Mutations in a nanobody directed at a Halobacterial output domain

The target was a Halobacterial output domain-containing protein from Natronoarchaeum.

Target sequence: MDIPPDAETVEIDLDTAVDVQILELVARVADRPVLELPALFDVVDSEALDVIVRDGIGITAMFEYADCMVHIDGTQIAVELLPG

Starting nanobody, numbered sequentially like the target: QVQLQESGGGTVQPGGSLKLSCSAAPELFRMVPAVGWFRQAPGQEREFVAGIRWRDGSTYYADSVKGRFTISRDNAMNAVYLQMNSVKAEDTAVYYCAASLSSRRLTTESQFQYWGQGTQVTVSS

Co-folded model of the target and the binder:
Amino acid sequence: MDIPPDAETVEIDLDTAVDVQILELVARVADRPVLELPALFDVVDSEALDVIVRDGIGITAMFEYADCMVHIDGTQIAVELLPG
Amino acid sequence: QVQLQESGGGTVQPGGSLKLSCSAAPELFRMVPAVGWFRQAPGQEREFVAGIRWRDGSTYYADSVKGRFTISRDNAMNAVYLQMNSVKAEDTAVYYCAASLSSRRLTTESQFQYWGQGTQVTVSS
Repeated sequence: MDIPPDAETVEIDLDTAVDVQILELVARVADRPVLELPALFDVVDSEALDVIVRDGIGITAMFEYADCMVHIDGTQIAVELLPG
Repeated sequence: QVQLQESGGGTVQPGGSLKLSCSAAPELFRMVPAVGWFRQAPGQEREFVAGIRWRDGSTYYADSVKGRFTISRDNAMNAVYLQMNSVKAEDTAVYYCAASLSSRRLTTESQFQYWGQGTQVTVSS
């Protein structure tokens, strides 16, 4: 597991698009309203990401979004606030 | 806080046409990959009517309205429209505009996070 120990982590719900779950967790960690965040689909192909997480096995991804580092590791999403 | 506002409802004769509009705060349409229309007749559950995906402009419809209704968007006006043609009595309902943070093509109301207040459409002779 390469998720930082101070990251906020949730289990992925496969019945909900992963992009929605990323948005909600990032909004919570960054303490910002969802509608004030940058659009996720401008940073990553959020539809493609959802497909590979939903249909894949052992998927690992990491990317910067909204002053956070977003991690996907198996069945979890983890988010940590970046320093500045 | 109201993020979506429907307009254009009213009374229309069977076989006639009506155009509904949905306006939204600019930050909403910037964020959401999907916008849709739902409707609710008296005593019925809210049901999906039409949806449009923001990025590629693709549209999808409930079988009951396919071929008669058209959803479209106008980026300059921050608006989404529902053109209702060949209307029938069963189209009588309150029509709601809704937006979803989800990139999936969704037809279930629980998957939409933002809702307007609704506009009444009545089809009567």

All structures and binding outcomes described here were predicted by computer, and none was measured experimentally.

The first mutant carried R55K in CDR2, and its computed binding went down. The nanobody's Arg55 had rested against the target's Phe41 and formed a salt bridge with Asp42. Lysine lost both contacts and paired with the target's Asp45 instead. Charge alone was apparently insufficient, perhaps because arginine's flat guanidinium group suits an aromatic neighbor better. The starting design remained the parent sequence.

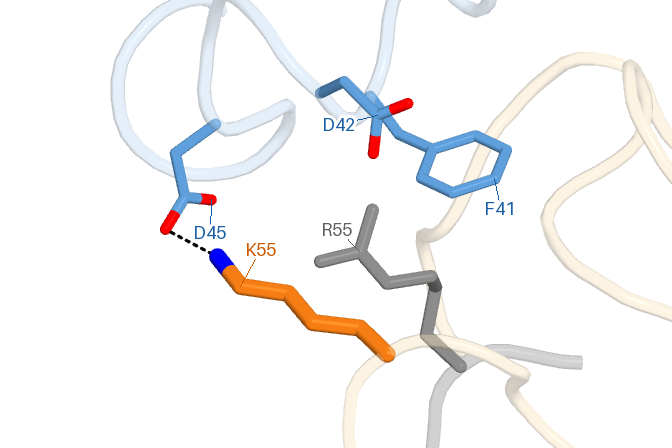
R55K is shown near the target's Phe41, Asp42 and Asp45, with the old side chain gray, the new one orange and target residues blue. The close-ups each come from a single predicted structure, whose polar contacts are dashed; the text counts only contacts that most of the models share.

With S103M and Q111H in CDR3, the modelled interaction got stronger. Ser103 had hydrogen bonded to the target's Asp19 and touched Glu47. Methionine kept only the Glu47 contact, but the nanobody's neighboring Ser102 took up a hydrogen bond to Asp19. Position 111 only grazed the target's Asp15, before and after. The share of each mutation was unresolved, and both entered the parent sequence.

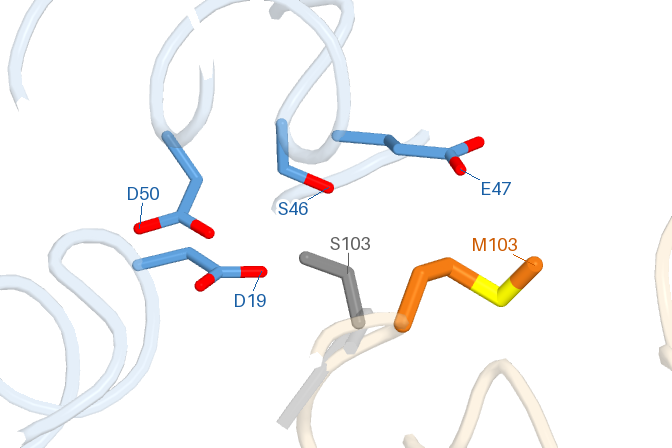
S103M is shown with the target's Asp19, Ser46, Glu47 and Asp50.

The combination of V32I and A34H in CDR1 was computed to be favorable. Val32 had only brushed the target's Phe41, and neither new residue touched the target consistently, so any effect was probably indirect. The nanobody's Met103 gained a backbone hydrogen bond to the target's Asp19 and contact with Phe41, and its Arg53 regained a salt bridge to the target's Glu47 that the previous mutant had lost. Both mutations were retained.

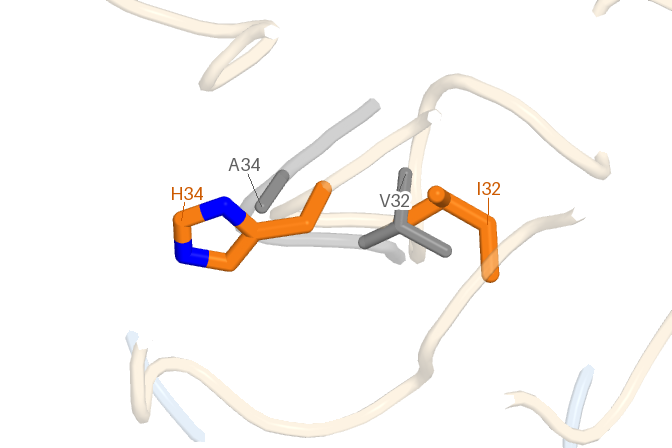
V32I and A34H are shown, with no target residue close enough to be drawn.

S58N in CDR2 left computed binding essentially unchanged. Neither small polar side chain made lasting contact with the target, and the parent sequence kept its serine.

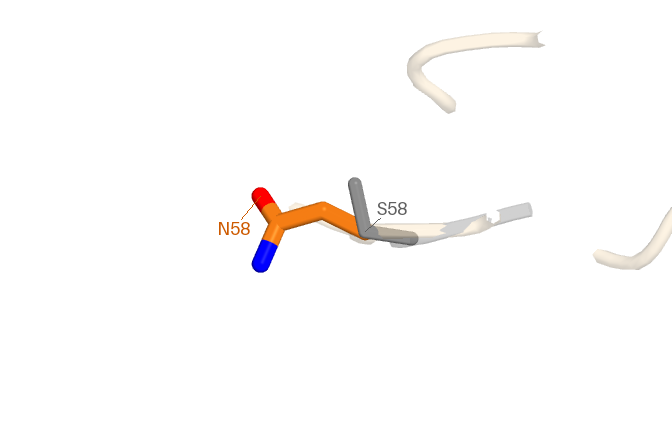
S58N is shown, with no target residue near enough to appear.

When I32R was paired with the reversion H111Q, the modelled interaction became much weaker. Position 111 stayed clear of the target. Arg32 formed a salt bridge with the target's Asp42, and the nanobody's Arg55 added others to Asp45 and Glu47. However, the nanobody's Met31, Pro33 and Leu101 lost contact with the target's Leu35, Phe41 and Val34, respectively. The new ion pairs seemed a poor exchange for hydrophobic packing, and the mutant was discarded.

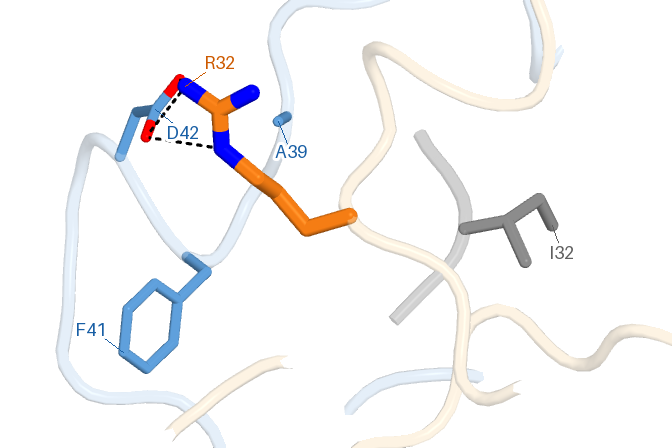
I32R is shown with the target's Ala39, Phe41 and Asp42.

Y114D in CDR3 sent computed binding sharply down. The ring of Tyr114 had lain against the target's Leu35, which the short, charged aspartate no longer engaged. The nanobody's Arg30 also lost its hydrogen bonds to the target backbone at Leu35 and Leu37. Because this mutation stood alone, it suggested that the tyrosine both covered Leu35 and helped hold CDR1 against the target. Tyr114 was kept.

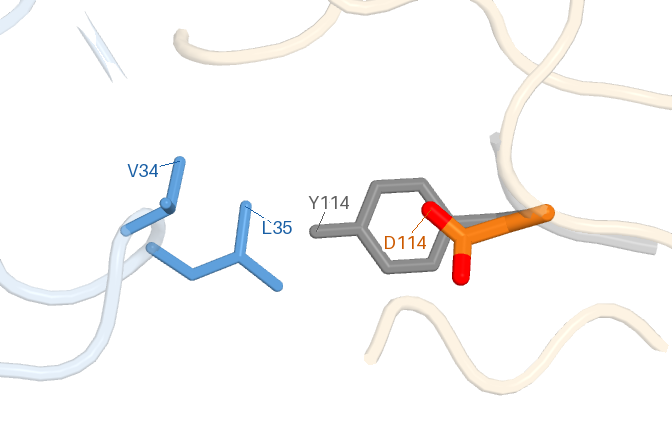
Y114D is shown with the target's Val34 and Leu35.

L101Y with R104E, both in CDR3, was computed to be strongly unfavorable. In the parent sequence, Leu101 touched the target's Val34, while Arg104 formed a salt bridge with the target's Asp50 and lay along Arg54 despite their like charges. The mutant could not be placed reliably on the target and was dropped. Crowding by tyrosine and repulsion between glutamate and Asp50 were both plausible causes.

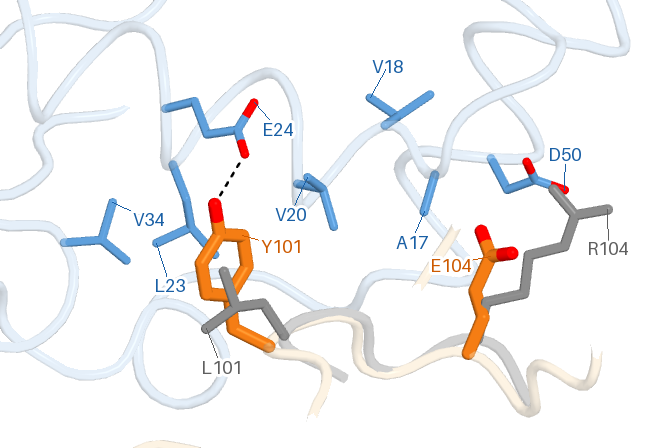
L101Y and R104E are shown with target residues including Val20, Leu23, Val34 and Asp50.

For R30M with Y114V, the modelled interaction weakened greatly. Methionine's side chain could not donate the hydrogen bonds that Arg30 had made to the target backbone, and the smaller valine scarcely reached the target's Leu35. The nanobody's Met31 also came away from the target's Leu35 and Ala39. Its Leu101 picked up contact with Leu35, apparently too little to compensate, and neither mutation was kept.

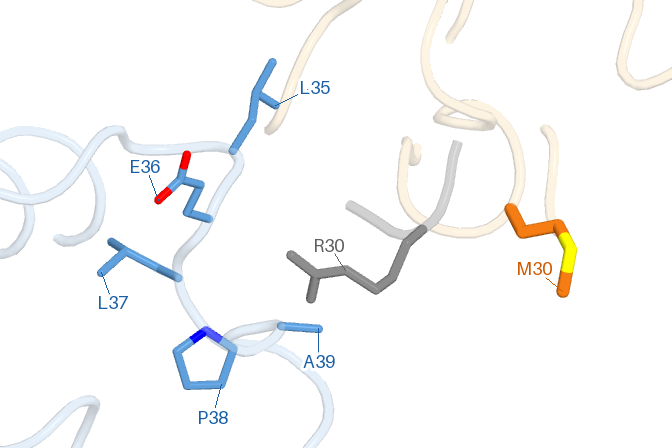
R30M is shown beside the target segment from Leu35 to Ala39.

Computed binding went up with L28F in CDR1. Both leucine and phenylalanine lay against the target's Leu35, and no contacts changed elsewhere. The broader aromatic ring may have covered this nonpolar side chain more fully, improving a contact that already existed. Phe28 joined the parent sequence.

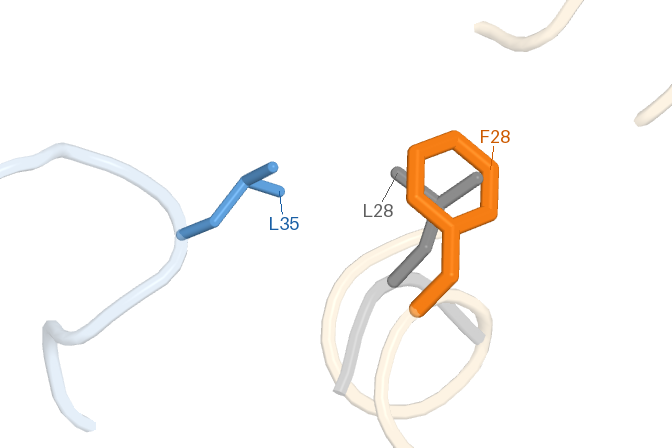
L28F is shown with the target's Leu35.

The mutant bearing R30S and R104N had far lower computed binding. Serine, presumably too short, made none of Arg30's hydrogen bonds to the target backbone. Asn104 hydrogen bonded to the target's Ser46 but gave up the salt bridge to Asp50. The nanobody's Met31, Met103 and Gln113 also lost contact with the target's Ala39, Glu47 and Val20, respectively. Both arginines stayed in the parent sequence.

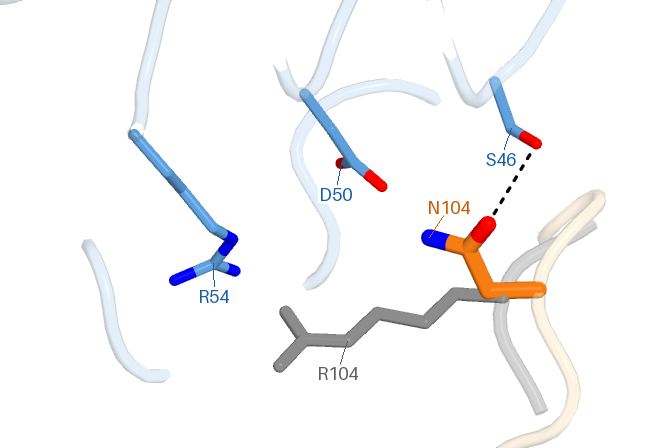
R104N is shown with the target's Ser46, Asp50 and Arg54.

L101P together with R104E made the modelled interaction much weaker. No dependable arrangement of the complex emerged to compare with the parent's contacts at the target's Val34 and Asp50. Proline could have distorted CDR3, and glutamate again put a negative charge where an acidic partner lay. The pair was set aside.

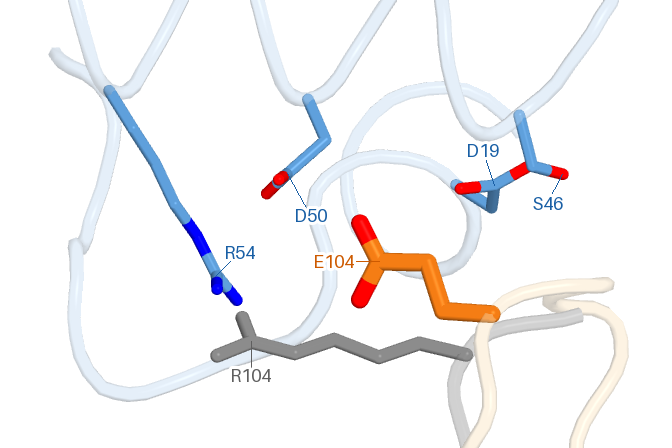
R104E is shown with the target's Asp19, Ser46, Asp50 and Arg54.

R104H and Y114L were jointly computed to be very unfavorable. The nanobody's placement was again uncertain, so the explanation rested on chemistry. Histidine, shorter than arginine and mostly neutral, would be a poorer partner for the target's Asp50, and leucine would offer Leu35 less surface than tyrosine had. Neither was adopted.

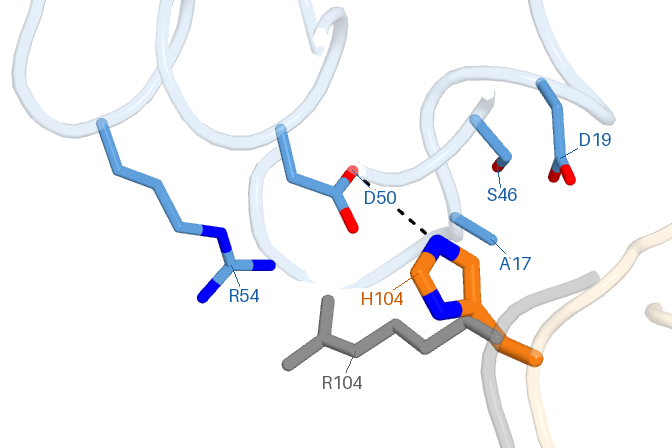
R104H is shown with target residues including Asp19, Asp50 and Arg54.

On introducing F28Y and L101F, computed binding fell steeply. These mutations added a hydroxyl at the position facing the target's Leu35 and a rigid ring at the one facing Val34. Either might have spoiled a close nonpolar fit, but the modelled complex was too uncertain to show which. The parent sequence was unchanged.

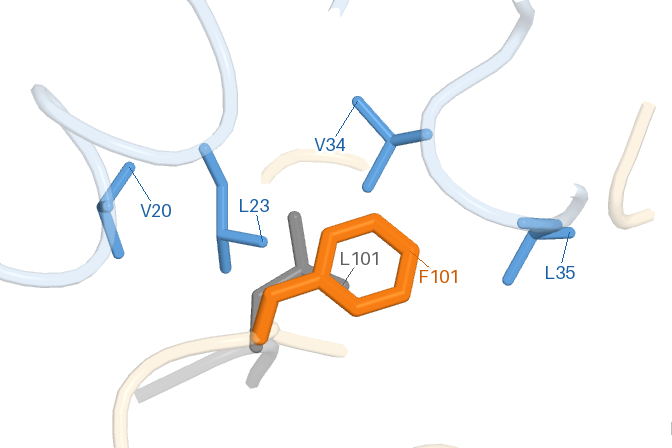
L101F is shown with the target's Val20, Leu23, Val34 and Leu35.

M31L combined with R104K gave a much weaker modelled interaction. Met31 had spanned the target's Val34, Leu35 and Ala39, whereas the shorter, branched leucine only skimmed Leu35 and Phe41. The nanobody's Arg30 lost its hydrogen bonds to the target backbone as well. Lys104 preserved the salt bridge to the target's Asp50, which pointed toward CDR1 as a source of the loss without clearing the lysine. Both mutations were left behind.

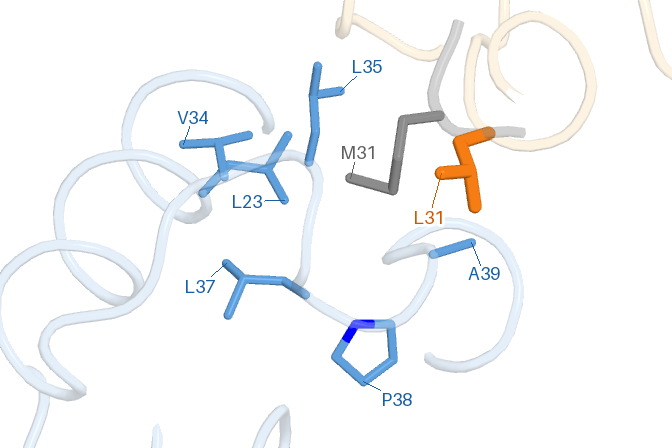
M31L is shown with target residues including Val34, Leu35, Leu37 and Ala39.

The pair S102G and Y114G was computed to be highly unfavorable. Removing these side chains cost the hydrogen bond to the target's Asp19 and nearly all of position 114's contact with Leu35. The nanobody settled differently on the target, its Phe28 leaving Leu35 and its Arg30 releasing the target backbone. The added flexibility of two glycines may have contributed, and the mutant was not kept.

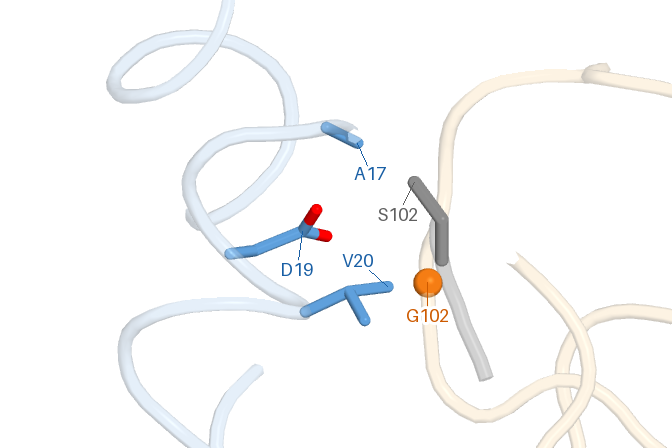
S102G is shown with the target's Ala17, Asp19 and Val20.

With R30W and R104Y, computed binding dropped markedly. Tyr104 touched the target's Val18, Asp19, Ser46 and Asp50, and hydrogen bonded to Asp50 and the Ser46 backbone. Yet the salt bridge was gone, and Trp30 had no lasting hold on the target. Broader contact at one position apparently did not make up for the two arginines, which were retained.

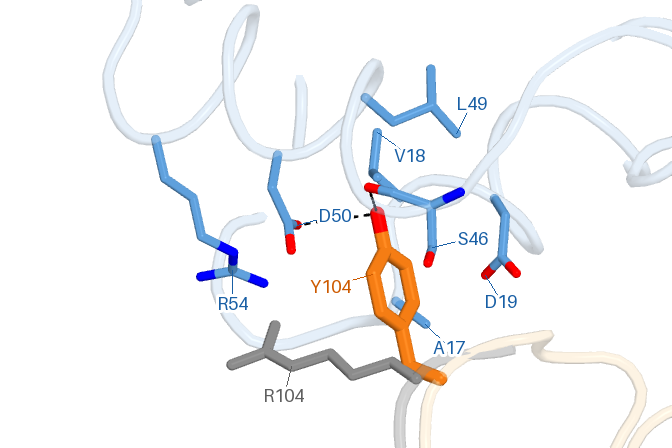
R104Y is shown with target residues including Val18, Asp19, Ser46 and Asp50.

The best design overall was the parent sequence established by L28F, which also carried V32I, A34H, S103M and Q111H. Its computed binding was far stronger than that of the starting nanobody, and its interface was predicted with confidence.

Final sequence: QVQLQESGGGTVQPGGSLKLSCSAAPEFFRMIPHVGWFRQAPGQEREFVAGIRWRDGSTYYADSVKGRFTISRDNAMNAVYLQMNSVKAEDTAVYYCAASLSMRRLTTESHFQYWGQGTQVTVSS

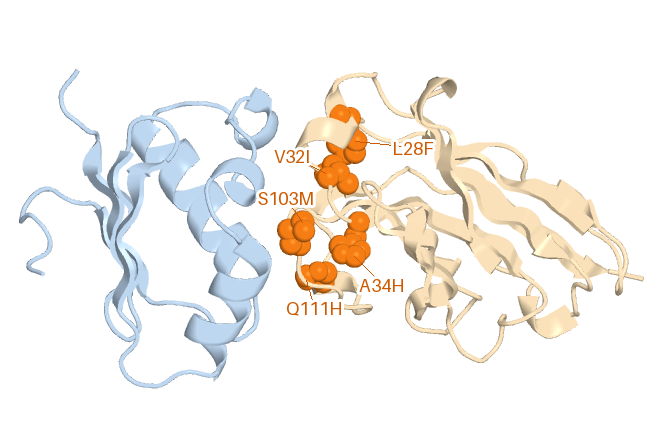
The final complex is shown with the target pale blue, the nanobody pale orange and side chains differing from the start as orange spheres.

The predictions favored a binder that enclosed the target's nonpolar Val34 and Leu35. In the nanobody, this meant aromatic rings at Phe28 and Tyr114, a flexible hydrophobic chain at Met31 and an aliphatic one at Leu101, with Arg30 donating hydrogen bonds to the adjacent target backbone. Its Pro33 and Met103 covered the target's Phe41, and its Gln113 met the target's Val20. Acidic target residues called for hydrogen bond donors and positive charges: Ser102 and the Met103 backbone for Asp19, Arg53 for Glu47, and Arg104 for Asp50.

The predictions disfavored smaller or charged replacements for Tyr114, lysine at position 55, and salt bridges gained at the expense of hydrophobic packing. Every mutant that replaced Arg30, Met31, Leu101, Ser102 or Arg104 also had much weaker computed binding, although each carried a second mutation, leaving the individual importance of these residues less certain.